Designing a minibinder for a Chryseomicrobium glyoxalase family protein

How can a small helical protein hold on to a patch of β-strands that mixes oily side chains with polar and charged groups? That is the problem posed by this site on a glyoxalase/bleomycin resistance/extradiol dioxygenase family protein from Chryseomicrobium. All structures and binding changes here are computed, not measured in the lab.

Target sequence: MISKLGEVMVYVRDQDEAIRFWRDDMEFVILQDYRDGEMRWVQIAPTADAETTVILHDRAFVEKNSPDINFGTPSLLFFTPDLDALYEKLQAKGVTLGEKVQMGESKFFNFADREDNYFAIMETE

Starting binder: GLISVRDLAYDLLFIAFMNPKIPSSDVKEAAERVEDAESDKEIAEIAADFLEEHGQLGLKKEIEEHYEAYKRQ

Here is the predicted structure of the unmutated complex.
């Protein structure tokens, strides 16, 4: 019986820059920053108790050692209770943002990390 | 029964929204036109034209076929 989606892998070219983006701009928490030899993986999440976490992998290391993996950025949709407030906050931090879009009662926007990988945020509640 | 033409149009526009090569401003404009549209025919045309403009021909076929099926029910 599957109980959870546990981890999603995001392959980045610069883990230090990715940490700065997710921690400082997006206000995610760093749950682990683990190194074993040349391998480093960084676990991030919106909150310390989030059920699903994102693992930031070093793309160059993984590609060298396992080149057949799909390194494409997964289509991730994050939720927020206040989309307008979040948009203003991210805009003030200089995050690359798309337009706010409304479709019926659903409201959302996309944003890019420092490597031009795109993610989306939807208002819930 | 089939979902509404408006609901399918929004679903297809959301797929387009998740495509980083499609400008979010174009998706926003299309969504606003779908919201303001007064008929299922108009909705289907707005969605189909937008999807064709952005090379999403499979999704265009989806809304066109849905509208034809929806009309017959």
């Amino acid at each position: 019986m599957i109980s959870k989606l546990g981890e999603v892998m995001v392959y980045v070219r610069d883990q230090d820059e990715a940490i700065r983006f997710w921690r400082d701009d997006m206000e995610f928490v760093i749950l682990q920053d683990y190194r074993d030899g040349e391998m480093r993986w960084v676990q991030i999440a919106p909150t310390a108790d989030a059920e699903t976490t994102v693992i930031l992998h070093d793309r160059a290391f993984v590609e060298k050692n396992s080149p057949d993996i799909n390194f494409g950025t997964p289509s991730l949709l994050f939720f927020t209770p206040d989309l307008d407030a979040l948009y203003e906050k991210l805009q003030a931090k200089g995050v690359t943002l798309g337009e706010k879009v409304q479709m019926g009662e659903s409201k959302f926007f996309n944003f890019a990390d420092r490597e031009d990988n795109y993610f989306a945020i939807m208002e819930t509640e | 029964g089939l979902i509404s033409v408006r609901d399918l149009a929004y679903d297809l526009l959301f797929i387009a929204f998740m495509n980083p090569k499609i400008p979010s401003s174009d998706v926003k404009e299309a969504a606003e036109r779908v919201e303001d549209a007064e008929s299922d025919k108009e909705i289907a045309e707005i969605a189909a034209d937008f999807l064709e403009e952005h090379g999403q021909l499979g999704l265009k076929k989806e809304i066109e076929e849905h509208y034809e099926a929806y009309k017959r029910q």

The binder has 73 residues, and every residue below numbered 75 or higher belongs to the target. At the start, binder helix 1 lays Tyr10, Leu13, Phe14, Phe17 and Met18 across the target's strands. From helix 2, Ala31 touches Met103, while Ser24 and Lys28 meet Glu99 in a target loop. Each design is made from and compared with the baseline, the best design so far.

Design 1. Should we expect Met18→Trp/Glu35→Asn to boost binding?

Prediction: Yes, a boost is likely. On helix 1, Trp18 keeps methionine's contacts with Ser75 and Ala120 and adds Phe119. On helix 2, Glu35 only grazed Gly104, whereas the amide of Asn35 hydrogen-bonds to the backbone of Gln102 and Gly104. Tyr10 also gains a bond to the Gly104 backbone, while Pro20 leaves Tyr118. Either mutation could be responsible, and both enter the baseline.

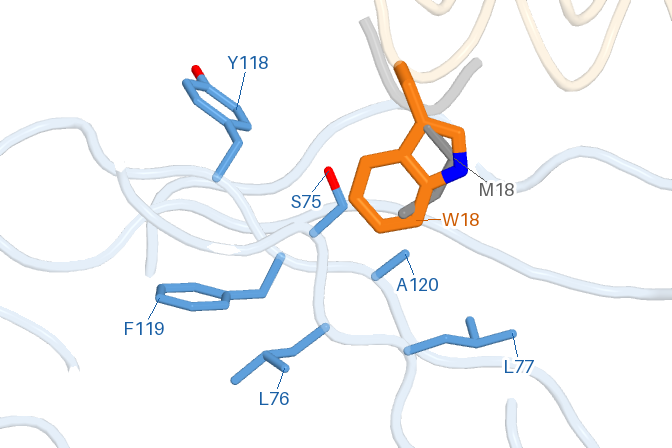
Met18→Trp near target Ser75, Phe119 and Ala120, with the old side chain gray, the new one orange and target residues blue. Each close-up shows one of several predicted models, with close polar atoms joined by dashes; the text goes by what most predictions agree on, which may be fewer bonds.

Design 2. Is the effect of Leu13→Ile/Ala31→Glu on affinity positive, negative or null?

Prediction: Strongly negative. Both original residues pack against Met103, and the variant has no reliable bound arrangement. A carboxylate may be unwelcome beside that nonpolar side chain, but this pair cannot separate the two mutations.

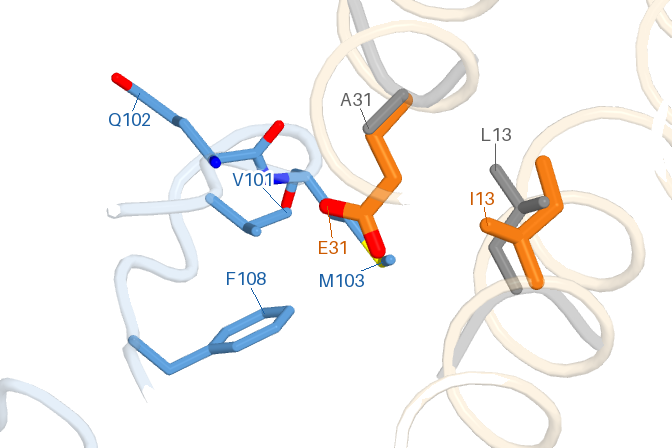
Leu13→Ile/Ala31→Glu laid onto the baseline's pose, with target Val101, Met103 and Phe108.

Design 3. Where does Trp18→Met/Gln56→Glu stand relative to the baseline?

Prediction: About level. Methionine gives up Phe119, and Pro20 returns to Tyr118. Loop position 56 has no lasting target contact with either residue. Position 18 thus seems to accept either large hydrophobic side chain, hinting that Asn35 mattered in design 1. The baseline keeps Trp18 and Gln56.

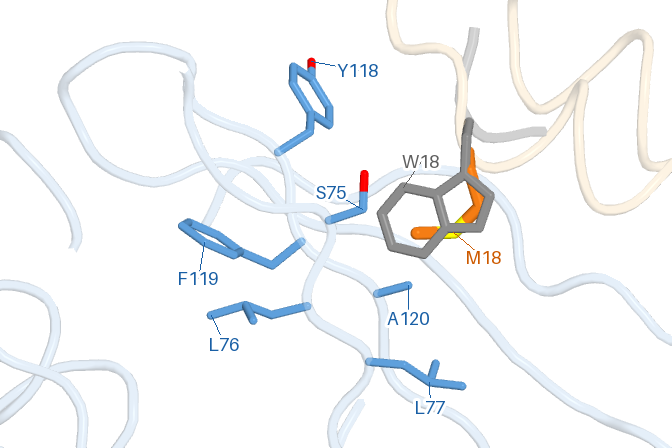
Trp18→Met near target Ser75, Tyr118, Phe119 and Ala120.

Design 4. In what direction, if any, would Tyr10→Val/Lys28→Gln move binding?

Prediction: Sharply downward. Tyr10 covers Met103 and Gly104 and bonds to the latter's backbone, while Lys28 forms a salt bridge with Glu99. Valine lacks the ring and hydroxyl, and glutamine lacks the charge. The variant cannot be placed with confidence, and either loss might be the cause.

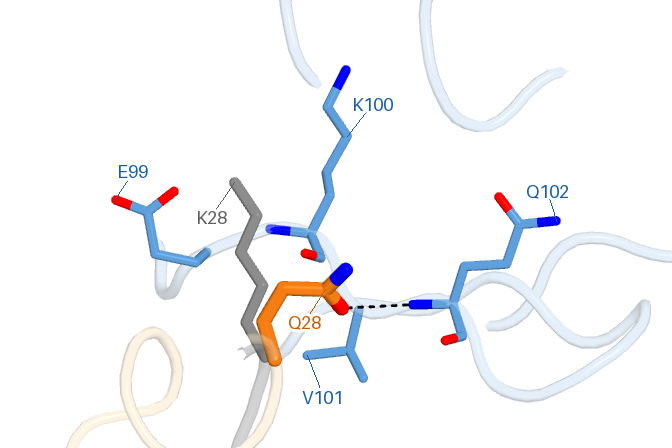
Lys28→Gln near target Glu99, Lys100 and Val101.

Design 5. Does Ser24→Thr show enhanced affinity over the baseline?

Prediction: No, diminished. Ser24 sits against Gly98 and hydrogen-bonds to the Glu99 backbone. Threonine loses that bond and only brushes the surrounding residues. It still has a hydroxyl, so its extra methyl group probably prevents a close approach to the loop.

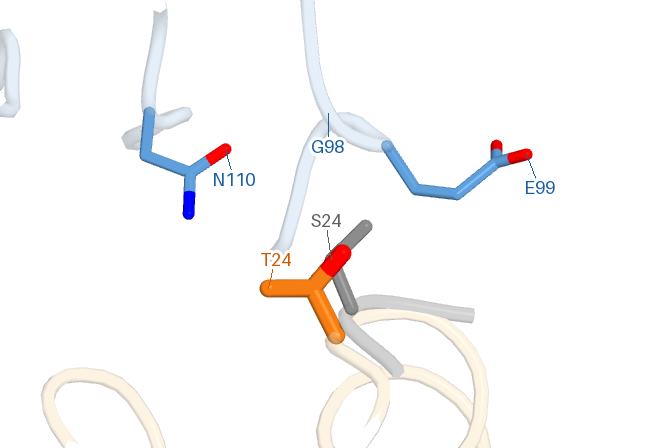
Ser24→Thr near target Gly98, Glu99 and Asn110.

Design 6. Should we expect Phe17→Lys/Ser25→Leu to boost binding?

Prediction: No, expect a steep decline. Phe17 lies against Val101, Phe108, Phe109 and Asn110. Lysine retains Phe108 and Asn110, and its backbone bonds to Asn110, but it loses the other two. On helix 2, Leu25 packs against Glu99, which serine hardly reached. Putting a flexible, charged chain on a largely hydrophobic patch is the likelier cost.

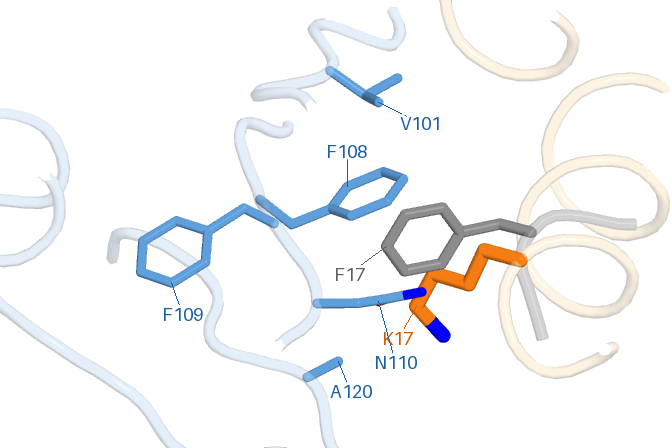
Phe17→Lys near target Val101, Phe108, Phe109 and Asn110.

Design 7. Is the effect of Ala31→Val on affinity positive, negative or null?

Prediction: Strongly negative. Valine keeps alanine's contact with Met103 and adds Val101. However, Leu13 comes away from Met103, and Asn35 loses its bond to Gly104. The branched side chain seems to act as a wedge, making new contacts while displacing its neighbors.

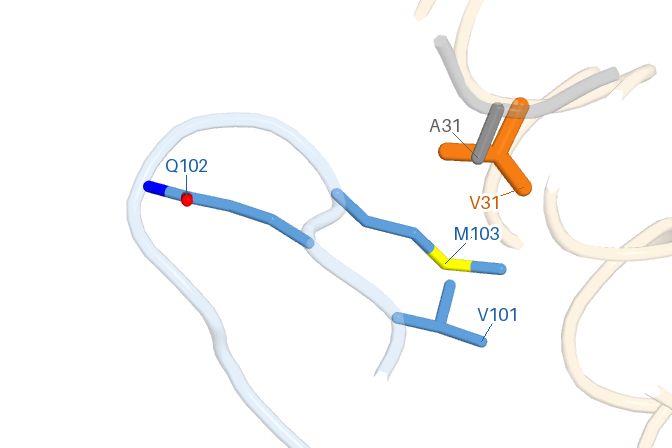
Ala31→Val near target Val101, Gln102 and Met103.

Design 8. Where does Phe14→Ile/Trp18→Gln stand relative to the baseline?

Prediction: Far behind. Ile14 still meets Phe108 but trades Met122 for Met103. Gln18 loses Phe119 and Ala120 and only skims Ser75. Helix 1 probably needs hydrophobic bulk along this face, though the share of each mutation is unknown.

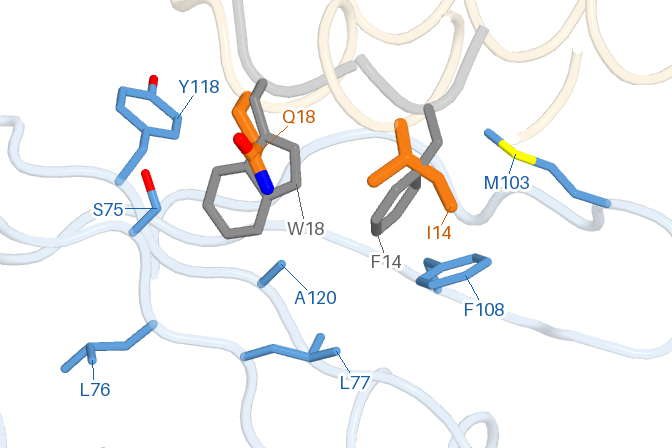
Phe14→Ile/Trp18→Gln near target Ser75, Met103, Phe108 and Ala120.

Design 9. In what direction, if any, would Lys28→Ser/Ala31→Leu move binding?

Prediction: Sharply downward. No dependable complex emerges. Serine cannot replace the salt bridge to Glu99, and leucine adds bulk beside Met103, where even valine fares badly. Both could contribute.

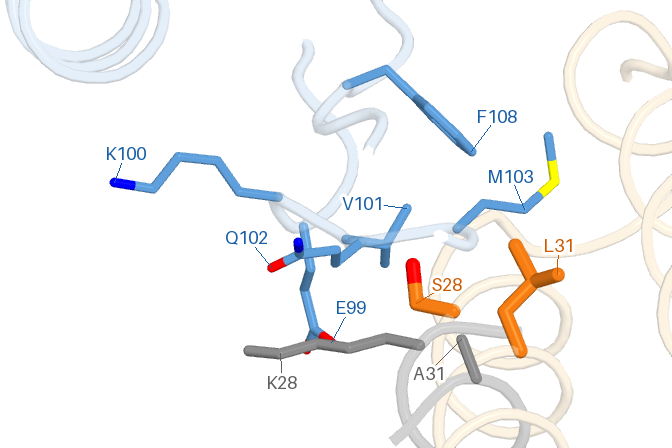
Lys28→Ser/Ala31→Leu near target Glu99, Val101 and Met103.

Design 10. Does Leu13→Asn/Ser24→Asp show enhanced affinity over the baseline?

Prediction: No, greatly diminished. Again the binder finds no convincing position. Asparagine makes a partner of Met103 polar, and aspartate replaces the hydroxyl that bonds to Glu99 with a like charge. Either mismatch is a plausible cause.

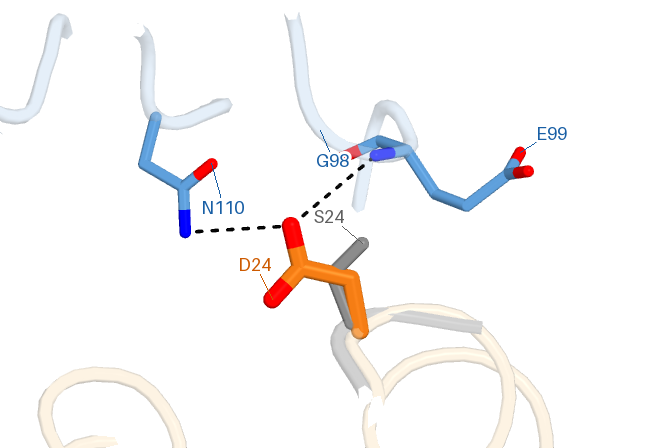
Ser24→Asp near target Gly98, Glu99 and Asn110.

Design 11. Should we expect Tyr10→Ile to boost binding?

Prediction: No, expect a steep decline. This mutation alone leaves the binding mode uncertain, so hydrophobicity is apparently not enough here. Like valine, isoleucine offers neither a flat ring over Met103 and Gly104 nor a hydroxyl for the backbone bond.

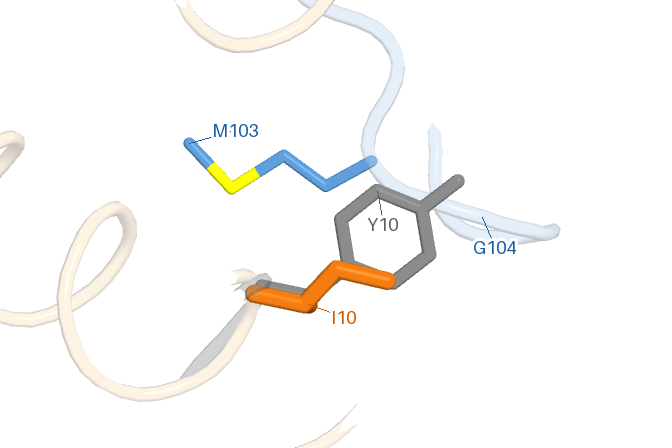
Tyr10→Ile near target Met103 and Gly104.

Design 12. Is the effect of Val27→Ile/Lys28→Asp on affinity positive, negative or null?

Prediction: Negative. On helix 2, isoleucine turns valine's glancing contact with Val101 into real packing. Asp28, however, replaces the salt bridge with a negative charge close to Glu99, and that repulsion probably outweighs any gain.

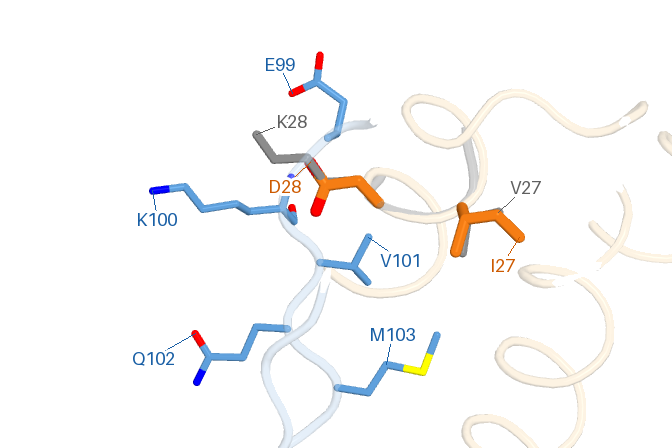
Val27→Ile/Lys28→Asp near target Glu99, Val101 and Met103.

Design 13. Where does Phe17→Ser/Asn35→Leu stand relative to the baseline?

Prediction: Behind. Ser17 packs only against Phe108, with a backbone bond to Asn110. Leucine cannot make asparagine's hydrogen bonds and loses steady contact, and Tyr10 loses its bond to Gly104. Trp18 picks up Leu76 and Leu77, which may soften the loss.

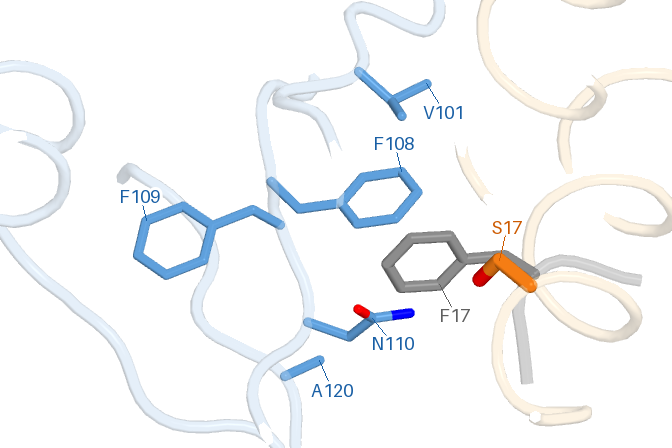
Phe17→Ser near target Val101, Phe108, Phe109 and Asn110.

Design 14. In what direction, if any, would Leu8→Arg/Gln56→Glu move binding?

Prediction: Upward. Neither position, on helix 1 or in the loop, touches the target steadily before or after. The only addition is Ser24 packing against Glu99, so the contacts leave the gain largely unexplained. Both mutations join the baseline.

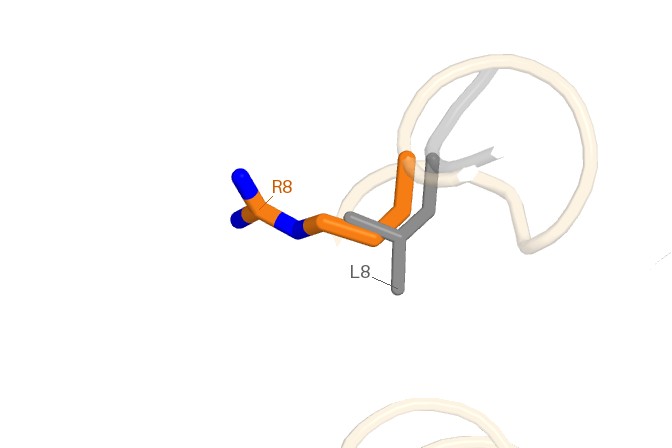
Leu8→Arg, with no target residue close enough to be drawn.

Design 15. Does Leu13→Ile show enhanced affinity over the baseline?

Prediction: Yes, enhanced. Isoleucine packs against Met103 as leucine did, while Phe14 gains Met103 and Trp18 gains Leu77. The altered branching may let helix 1 settle more snugly. This points to Ala31→Glu as the problem in design 2, although the baseline has changed since. Ile13 is carried forward.

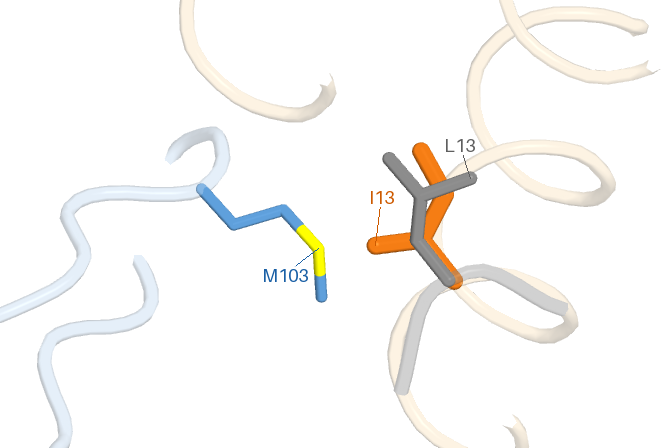
Leu13→Ile beside target Met103.

Design 16. Should we expect Lys41→Glu/Leu57→Asp to boost binding?

Prediction: No, expect a steep decline. These positions, on helices 3 and 4, have no lasting target contact in either form. Yet helix 1 rearranges, with Ile13 losing Met103, Phe14 trading Met122 for Leu77, and Phe17 trading Phe109 for Val101. The new charges may disturb the binder's own fold, but the contacts do not establish a cause.

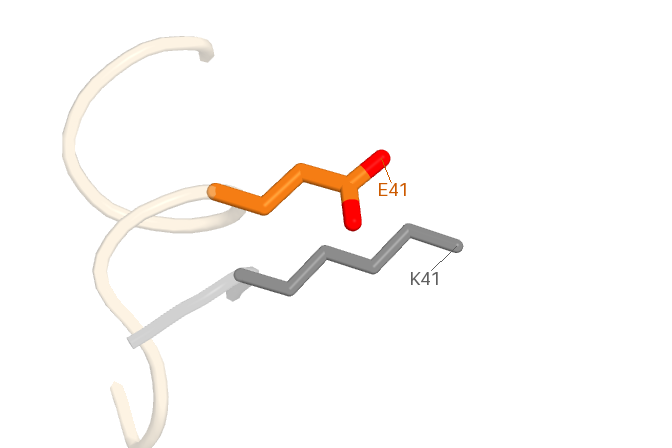
Lys41→Glu, with no target residue close enough to be drawn.

The best overall is design 15, which carries Leu8→Arg/Leu13→Ile/Met18→Trp/Glu35→Asn/Gln56→Glu. It is predicted to bind far better than the starting binder, with a confidently modelled interface.

Final binder: GLISVRDRAYDLIFIAFWNPKIPSSDVKEAAERVNDAESDKEIAEIAADFLEEHGELGLKKEIEEHYEAYKRQ

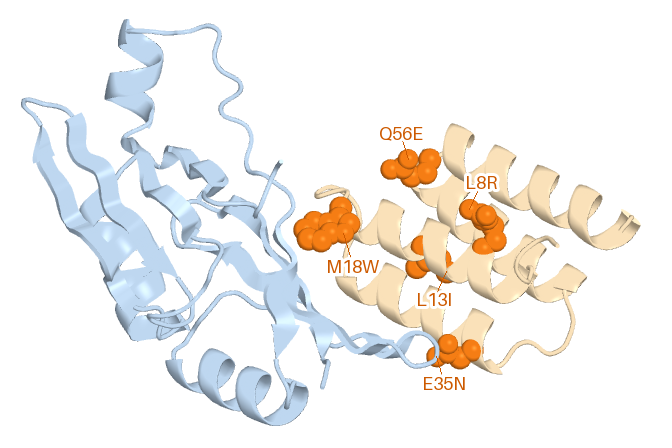
The final complex, with the target pale blue, the binder pale orange and side chains that differ from the start as orange spheres.

What does this target want from a binder? The predictions favor a hydrophobic face on helix 1, with Phe14 and Phe17 against Phe108 and a large nonpolar residue, Trp or Met, at position 18 near Ala120. Around Met103 they favor an aromatic Tyr10, Ile over Leu at position 13, and a small Ala31. Polar contacts secure the edges: Tyr10 and Asn35 bond to the backbone around Gly104, while a compact Ser24 and a positive Lys28 hold Glu99.

The predictions argue against branched aliphatic residues at position 10 and extra bulk at 24 or 31. On the less certain evidence of paired mutations, they also disfavor polar residues on the hydrophobic face, negative charge beside Glu99, and acidic residues at 41 and 57 together, even though those two make no steady contact with the target.